# Tuning a minibinder against a Pedobacter DUF6876 protein

The target is a DUF6876 domain-containing protein from unclassified Pedobacter.

Target sequence: MQTYSNLNDHLHQFCGTVNYYKHPLGYHYTDGVQHVASRYGTYWLLADIGAYIRQNPKLKQNYSFISWTLKRCNGKGGVPGDSFTLTAEDGNYNKLFETIIPYSDFPADQLSLCFEAGVLLLPSEH

Starting binder sequence: DDPDAIIIKSLVKRLKNAKKKGKSKSVLDHILDNLIAVIENASEKIRKKFAPALKKAKELVKQ

Modelled complex:
């Protein structure tokens, strides 16, 4: 099994989108996000992002732009663990929200996504 | 396949895997809450299709 450090380094072919897919939680996502979700099993992340935005006034206030970063935590003895931090920042790098994802089999150490006015997209598609 | 069905199946798989790995009740409840939210906001067709799966997911979390 291949291990990726930053998955975004392998996604630069996604520089725009043809399709927008509607998520049940009230936003759309791009071809690049759909690819990541299906290929690397991250539909749970799309659900978490949607749920946190609906529940958190500070995220709603920043609906025009939120930067999301999923980052693997170290495990026991400094080896990679199966928990992650999920951090949301505004366009000025101010932290809006952070939580621990206690378990995921996501195969990379990091993934960044942008949420812009109801669309979840890869940074390379911005 | 219907995009909503793909999302729901992925969340069900995540719940089953977390249960199999012995993750805490709070982890399972979080996944279940997201599954509920997604199903409730899907079309009536999808809600009916996955009602049995949701019932099984709730039972799985209680075990």
């Amino acid at each position: 099994m291949q291990t990726y450090s930053n998955l975004n380094d392998h996604l630069h072919q996604f520089c725009g989108t043809v399709n927008y897919y509607k998520h049940p939680l009230g936003y759309h996502y791009t071809d690049g996000v759909q690819h990541v979700a299906s290929r690397y099993g991250t539909y749970w992340l799309l659900a978490d992002i949607g749920a946190y935005i609906r529940q958190n006034p500070k995220l709603k206030q920043n609906y025009s732009f939120i930067s999301w970063t999923l980052k693997r935590c170290n495990g026991k003895g400094g080896v990679p663990g199966d928990s992650f931090t999920l951090t949301a920042e505004d366009g000025n790098y101010n932290k809006l929200f952070e939580t621990i994802i206690p378990y995921s089999d996501f195969p990379a150490d990091q993934l960044s996504l942008c949420f812009e006015a109801g669309v979840l997209l890869l940074p390379s598609e911005h | 396949d219907d995009p909503d069905a793909i999302i729901i199946k992925s969340l069900v798989k995540r719940l089953k895997n977390a249960k199999k790995k012995g993750k805490s009740k709070s982890v399972l409840d979080h996944i279940l809450d997201n599954l509920i939210a997604v199903i409730e906001n899907a079309s009536e067709k999808i809600r009916k299709k996955f009602a049995p799966a949701l019932k099984k997911a709730k039972e799985l979390v209680k075990q």

Every structure here is computed, and every effect comes from comparing predicted interfaces rather than from measurement.

## 1. L11R

Problem: L11, in the binder's first helix, rests against target W44 and A47. What happens when L11R puts a charge there?

Solution: Predicted affinity is far lower, and the starting design remains the baseline. R11 forms a salt bridge with target D48, but the binder adopts a different pose. The charge pair probably cannot make up for the leucine's nonpolar packing.

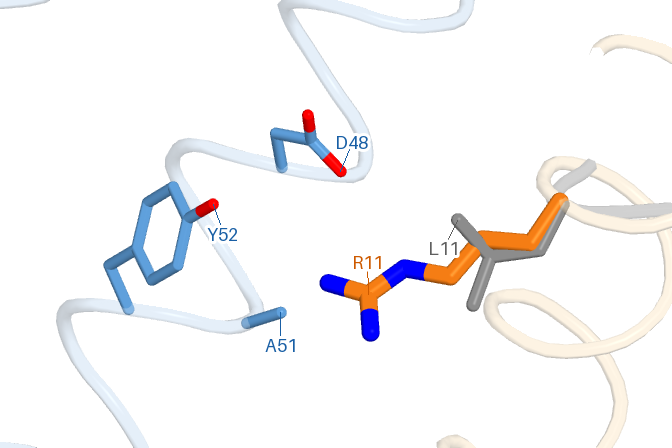
L11R with the old binder laid onto the new pose, showing the old side chain in gray, the new one in orange and target D48, A51 and Y52 in blue. Here and below, any dashes link polar atoms that lie close in one sampled model; the text follows the consensus of the predictions, so the two can differ.

## 2. V38L

Problem: In the second helix, binder V38 sits against target P24 and L25. How does the slightly longer side chain of V38L fare?

Solution: This variant comes out far behind in the prediction and is dropped. L38 keeps both contacts and also reaches target A47, so lost contacts do not explain the result. The site may suit valine's compact shape.

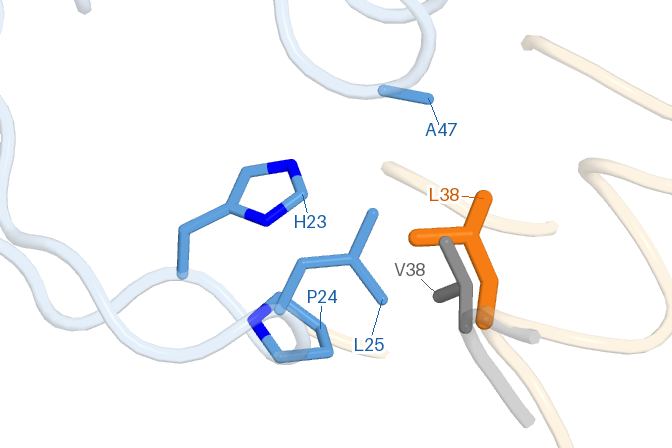
V38L beside target H23, P24, L25 and A47.

## 3. A37Y

Problem: Binder A37, also in the second helix, only grazes target L25. What does the large ring of A37Y do?

Solution: Predicted affinity is about the same, so the baseline stands. Y37 lies against target L25, A51 and R54, while binder N34 loses its packing with target A47 and binder N41 loses target P24. The gains and losses may cancel.

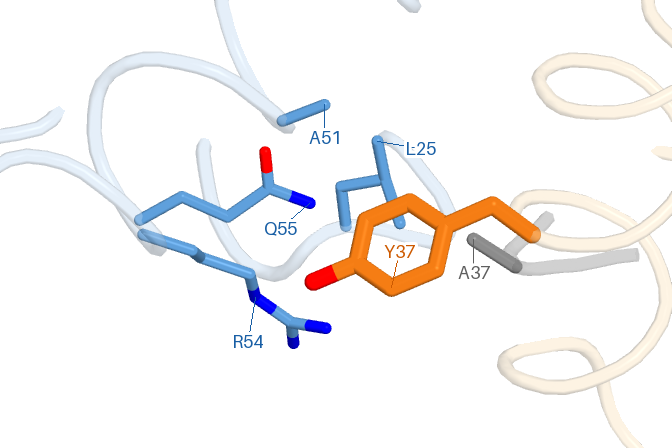
A37Y with target L25, A51, R54 and Q55.

## 4. N41V

Problem: Binder N41, late in the second helix, is a polar residue touching the target's nonpolar P24 and L25. Does N41V suit this spot?

Solution: The swap is computed to be unfavorable, and asparagine stays. V41 touches P24 but no longer L25, which suggests that reach or shape matters more here than nonpolar character.

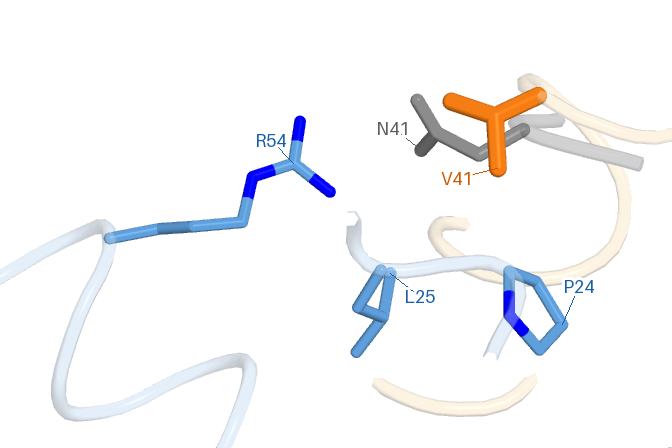
N41V near target P24, L25 and R54.

## 5. L11F

Problem: L11F replaces the binder leucine that meets target W44 and A47 with an aromatic residue. How does the prediction respond?

Solution: The variant falls far behind the baseline and is discarded. F11 keeps both partners and adds target Y43. Binder R14 trades its hydrogen bond to the backbone of target Y103 for one to the backbone of target G41, plus a salt bridge with target D105. Binder K21 also loses Y103. The ring may be too bulky to fit without disturbing its neighbors.

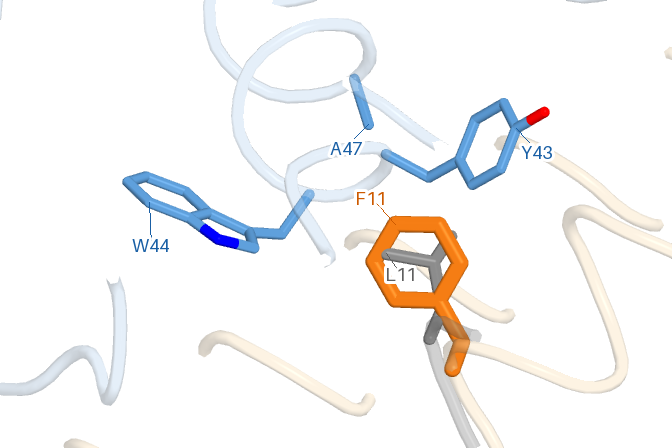
L11F among target Y43, W44 and A47.

## 6. A42G

Problem: Binder A42, in the loop after the second helix, brushes target P24. What follows when A42G removes its methyl group?

Solution: The prediction hardly moves, and the swap is not kept. G42 has no lasting contact with the target, and the alanine's faint touch was probably worth little.

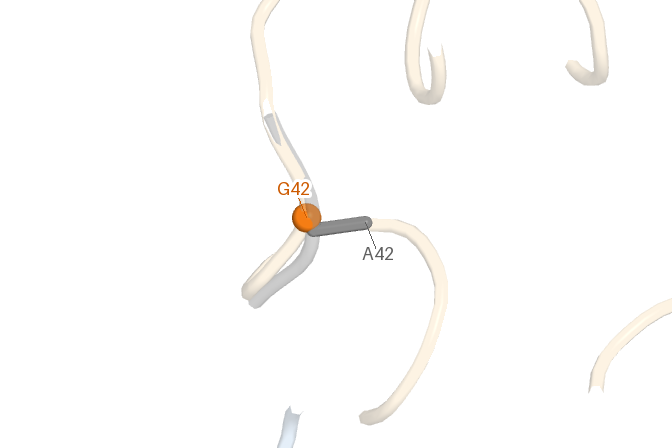
A42G, with no target residue close enough to be drawn.

## 7. A37S

Problem: A37S adds a hydroxyl where binder A37 lightly touches target L25. Does that matter?

Solution: The swap is computed to be neutral, leaving the baseline as it is. S37 makes the same marginal contact with L25. With alanine, serine and tyrosine faring alike, this position appears tolerant.

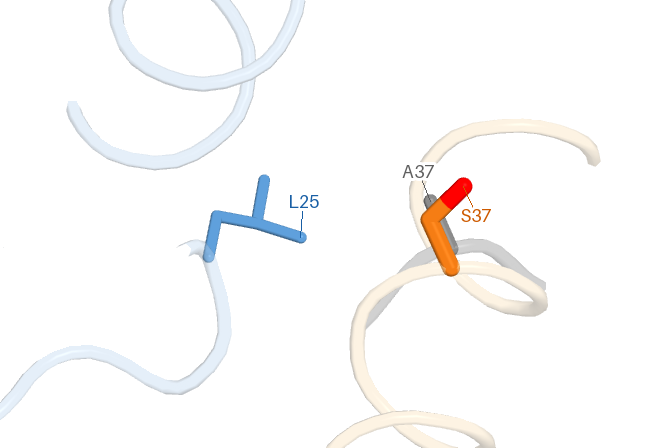
A37S next to target L25.

## 8. D4S

Problem: Near the start of the first helix, binder D4 leans on target P24. What is the effect of D4S, which is smaller and uncharged?

Solution: Predicted affinity is essentially unchanged, and D4 stays. S4 only skims P24, so neither the aspartate's charge nor its packing seems essential.

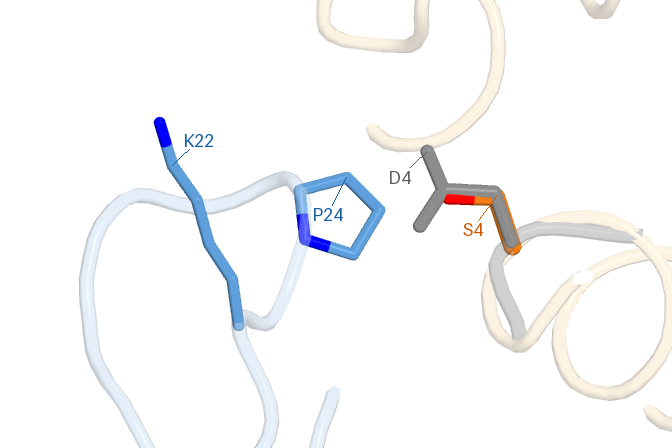
D4S with target K22 and P24.

## 9. D4K

Problem: D4K reverses the charge of the same binder residue, which contacts target P24. Where does this variant land?

Solution: It comes out behind in the prediction and is set aside. K4 still rests on P24, so the contacts give no clear cause. Since serine is tolerated, the added positive charge may be responsible, perhaps through repulsion from nearby target K22.

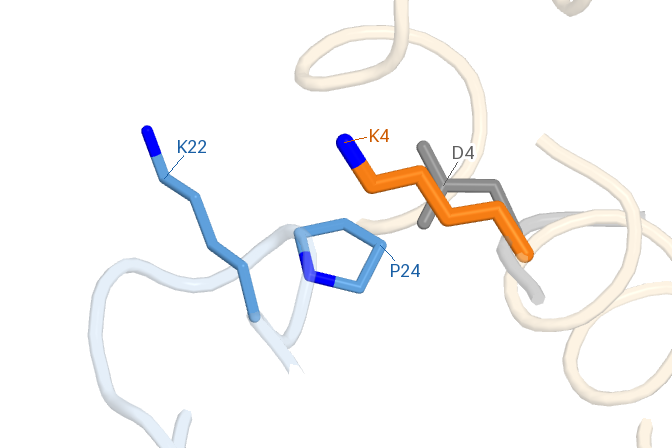
D4K with target K22 and P24.

## 10. V38Y

Problem: V38Y places an aromatic ring where binder V38 meets target P24 and L25. What does this do to the interface?

Solution: Predicted affinity is lower, so valine is retained. Y38 contacts target A47 instead, and the pose shifts. Binder P3 and I7 pick up target P24 and H23 respectively, and binder N17 gains a hydrogen bond to target D105. However, binder H30 and N34 both lose their hydrogen bonds to target D48, and N34 leaves A47. As with leucine, the side chain is probably too large for the site.

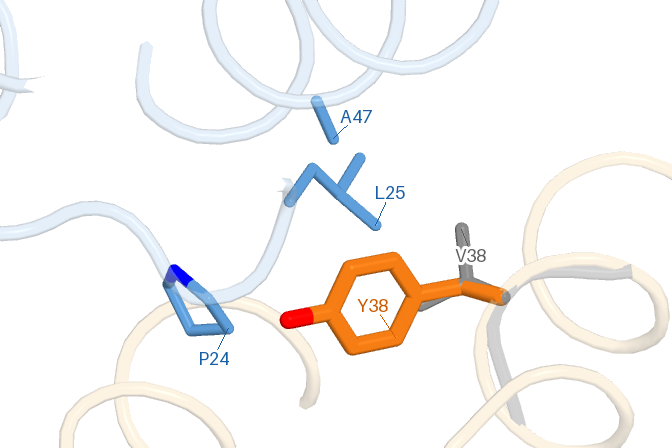
V38Y with target P24, L25 and A47, the old binder laid onto the new pose.

## 11. D4G

Problem: D4G removes the binder side chain that lies against target P24. How does the design fare without it?

Solution: The variant is level with the baseline in the prediction and is not adopted. G4 scarcely reaches P24, and binder I7 gains contact with target H23. Like serine, glycine suggests that the aspartate contributes little.

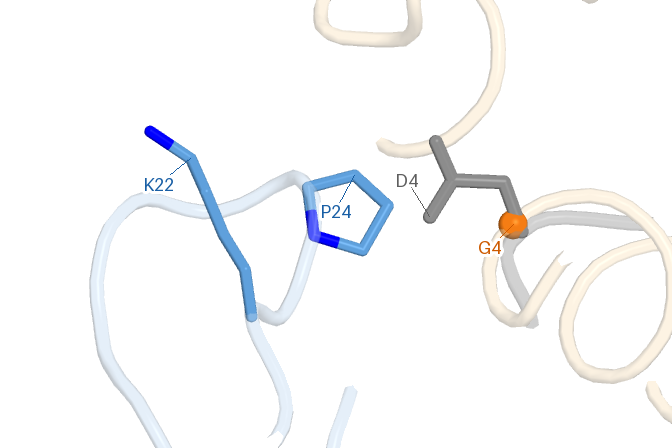
D4G near target K22 and P24.

## 12. N34A

Problem: Binder N34, in the second helix, touches target A47 and hydrogen-bonds to target D48. What comes of shortening it with N34A?

Solution: This swap is computed to be unfavorable, and the baseline holds. A34 makes only glancing contact with A47 and D48. The likely cost is the loss of the amide, which both fills the space and donates a hydrogen bond to the carboxylate.

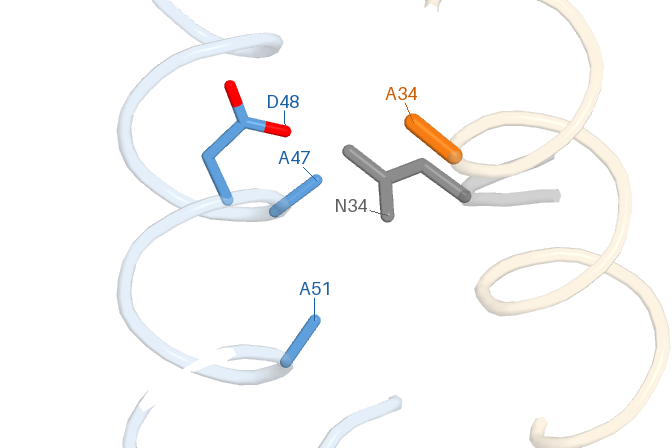
N34A facing target A47, D48 and A51.

## 13. A42V

Problem: The binder's loop residue A42 is just within reach of target P24. What does the branched side chain of A42V change?

Solution: Predicted affinity is higher, and this variant becomes the baseline. V42 settles against P24. Valine probably covers nonpolar surface on the proline ring that alanine and glycine are too small to use.

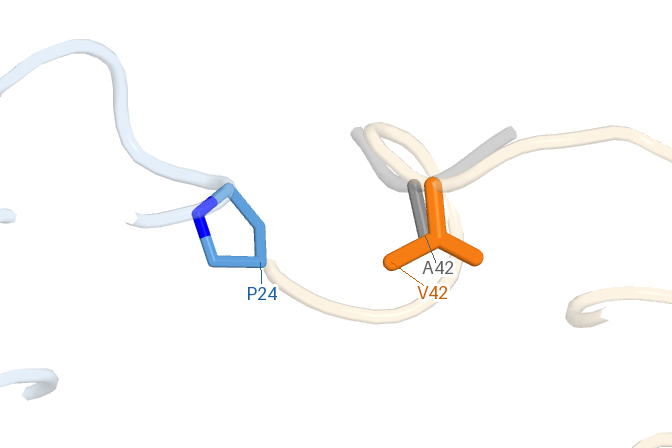
A42V beside target P24.

## 14. A18Q

Problem: In the baseline carrying V42, binder A18 in the first helix makes only slight contact with target Y103. How does the longer, polar side chain of A18Q do?

Solution: The variant comes out ahead in the prediction, so the baseline now carries both Q18 and V42. Q18 lies against Y103 and hydrogen-bonds to its backbone. Glutamine seems to supply both the length to reach this target loop and an amide to pair with it.

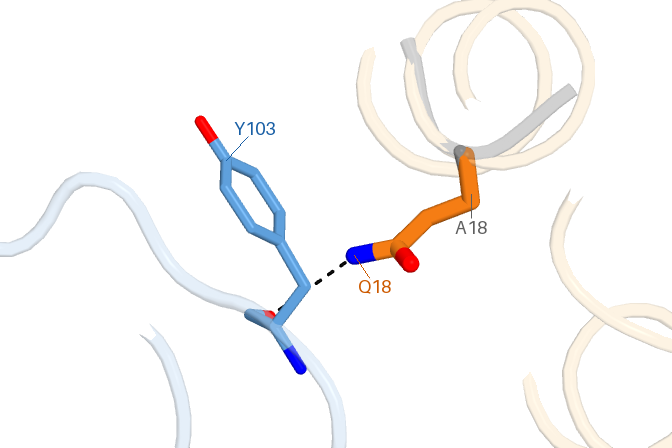
A18Q beside target Y103.

## 15. K62A

Problem: Binder K62, in the third helix, has no persistent contact with the target. Does removing its charge with K62A register?

Solution: Predicted affinity stays about where it was, and lysine is kept. A62 makes no stable contact either, so the position probably lies too far from the interface to matter.

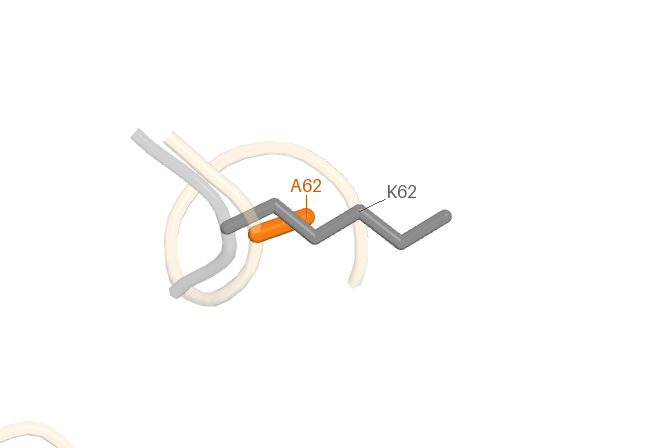
K62A, with no target residue near enough to be drawn.

## 16. A57S

Problem: Binder A57, in the third helix, also lacks a steady target partner. What results from making it polar with A57S?

Solution: The swap is computed to make little difference and is not carried forward. S57 does not engage the target. Elsewhere, binder K23 moves from target Y103 to P102 and binder N34 loses its packing with target A47, apparently at little net cost.

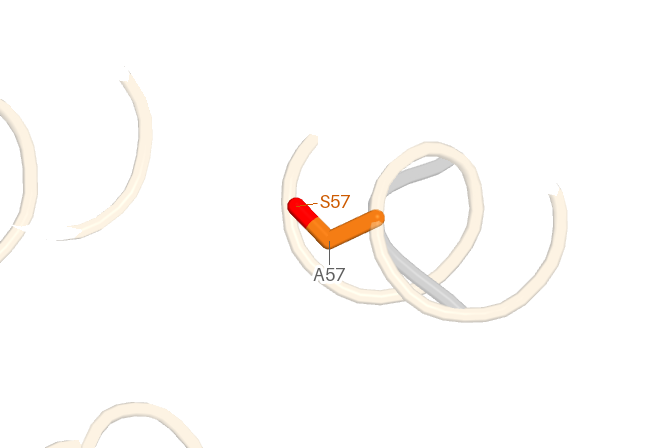
A57S, with no target residue close enough to appear.

## What this target wants from a binder

The best design carries A18Q and A42V. It comes out far ahead of the starting design in the prediction, and its interface is modelled with confidence.

Final binder sequence: DDPDAIIIKSLVKRLKNQKKKGKSKSVLDHILDNLIAVIENVSEKIRKKFAPALKKAKELVKQ

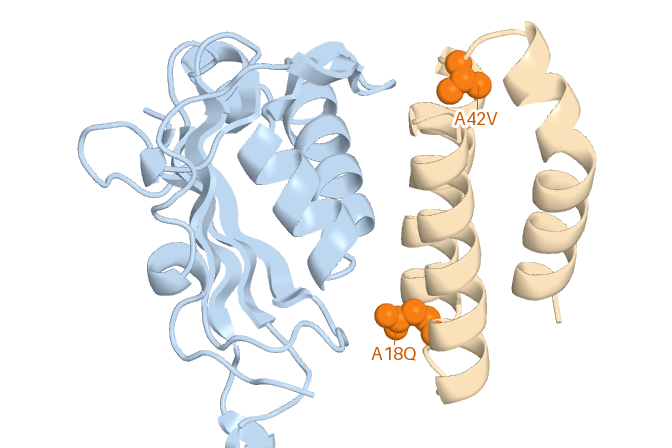
The whole final complex, with the target pale blue, the binder pale orange and the side chains changed by A18Q and A42V as orange spheres.

The predictions favor nonpolar side chains of closely matched size at the center of the interface: binder L11 against target W44 and A47, and binder V38 against target P24 and L25. Binder I6, I7 and S10 cover target Y43, and binder V27 meets target P102, though no variant tests these positions.

Among polar contacts, they favor a hydrogen-bond donor at binder position 34, where asparagine joins binder H30 in engaging target D48. Target Y103 is met by binder R14, K21 and K23, and glutamine at binder position 18 adds packing and a backbone hydrogen bond there. Around target P24, the preferred binder residues are asparagine at 41 and valine at 42. Both gains come from turning a faint touch on a target loop into a fuller contact, although added contact at binder position 37 brings no net benefit.

The predictions disfavor arginine or phenylalanine at binder position 11, leucine or tyrosine at 38, alanine at 34, valine at 41 and lysine at 4. Several of these swaps add contacts and still fall behind, so the favored course is to preserve the central fit and extend the edges only where existing contacts can survive.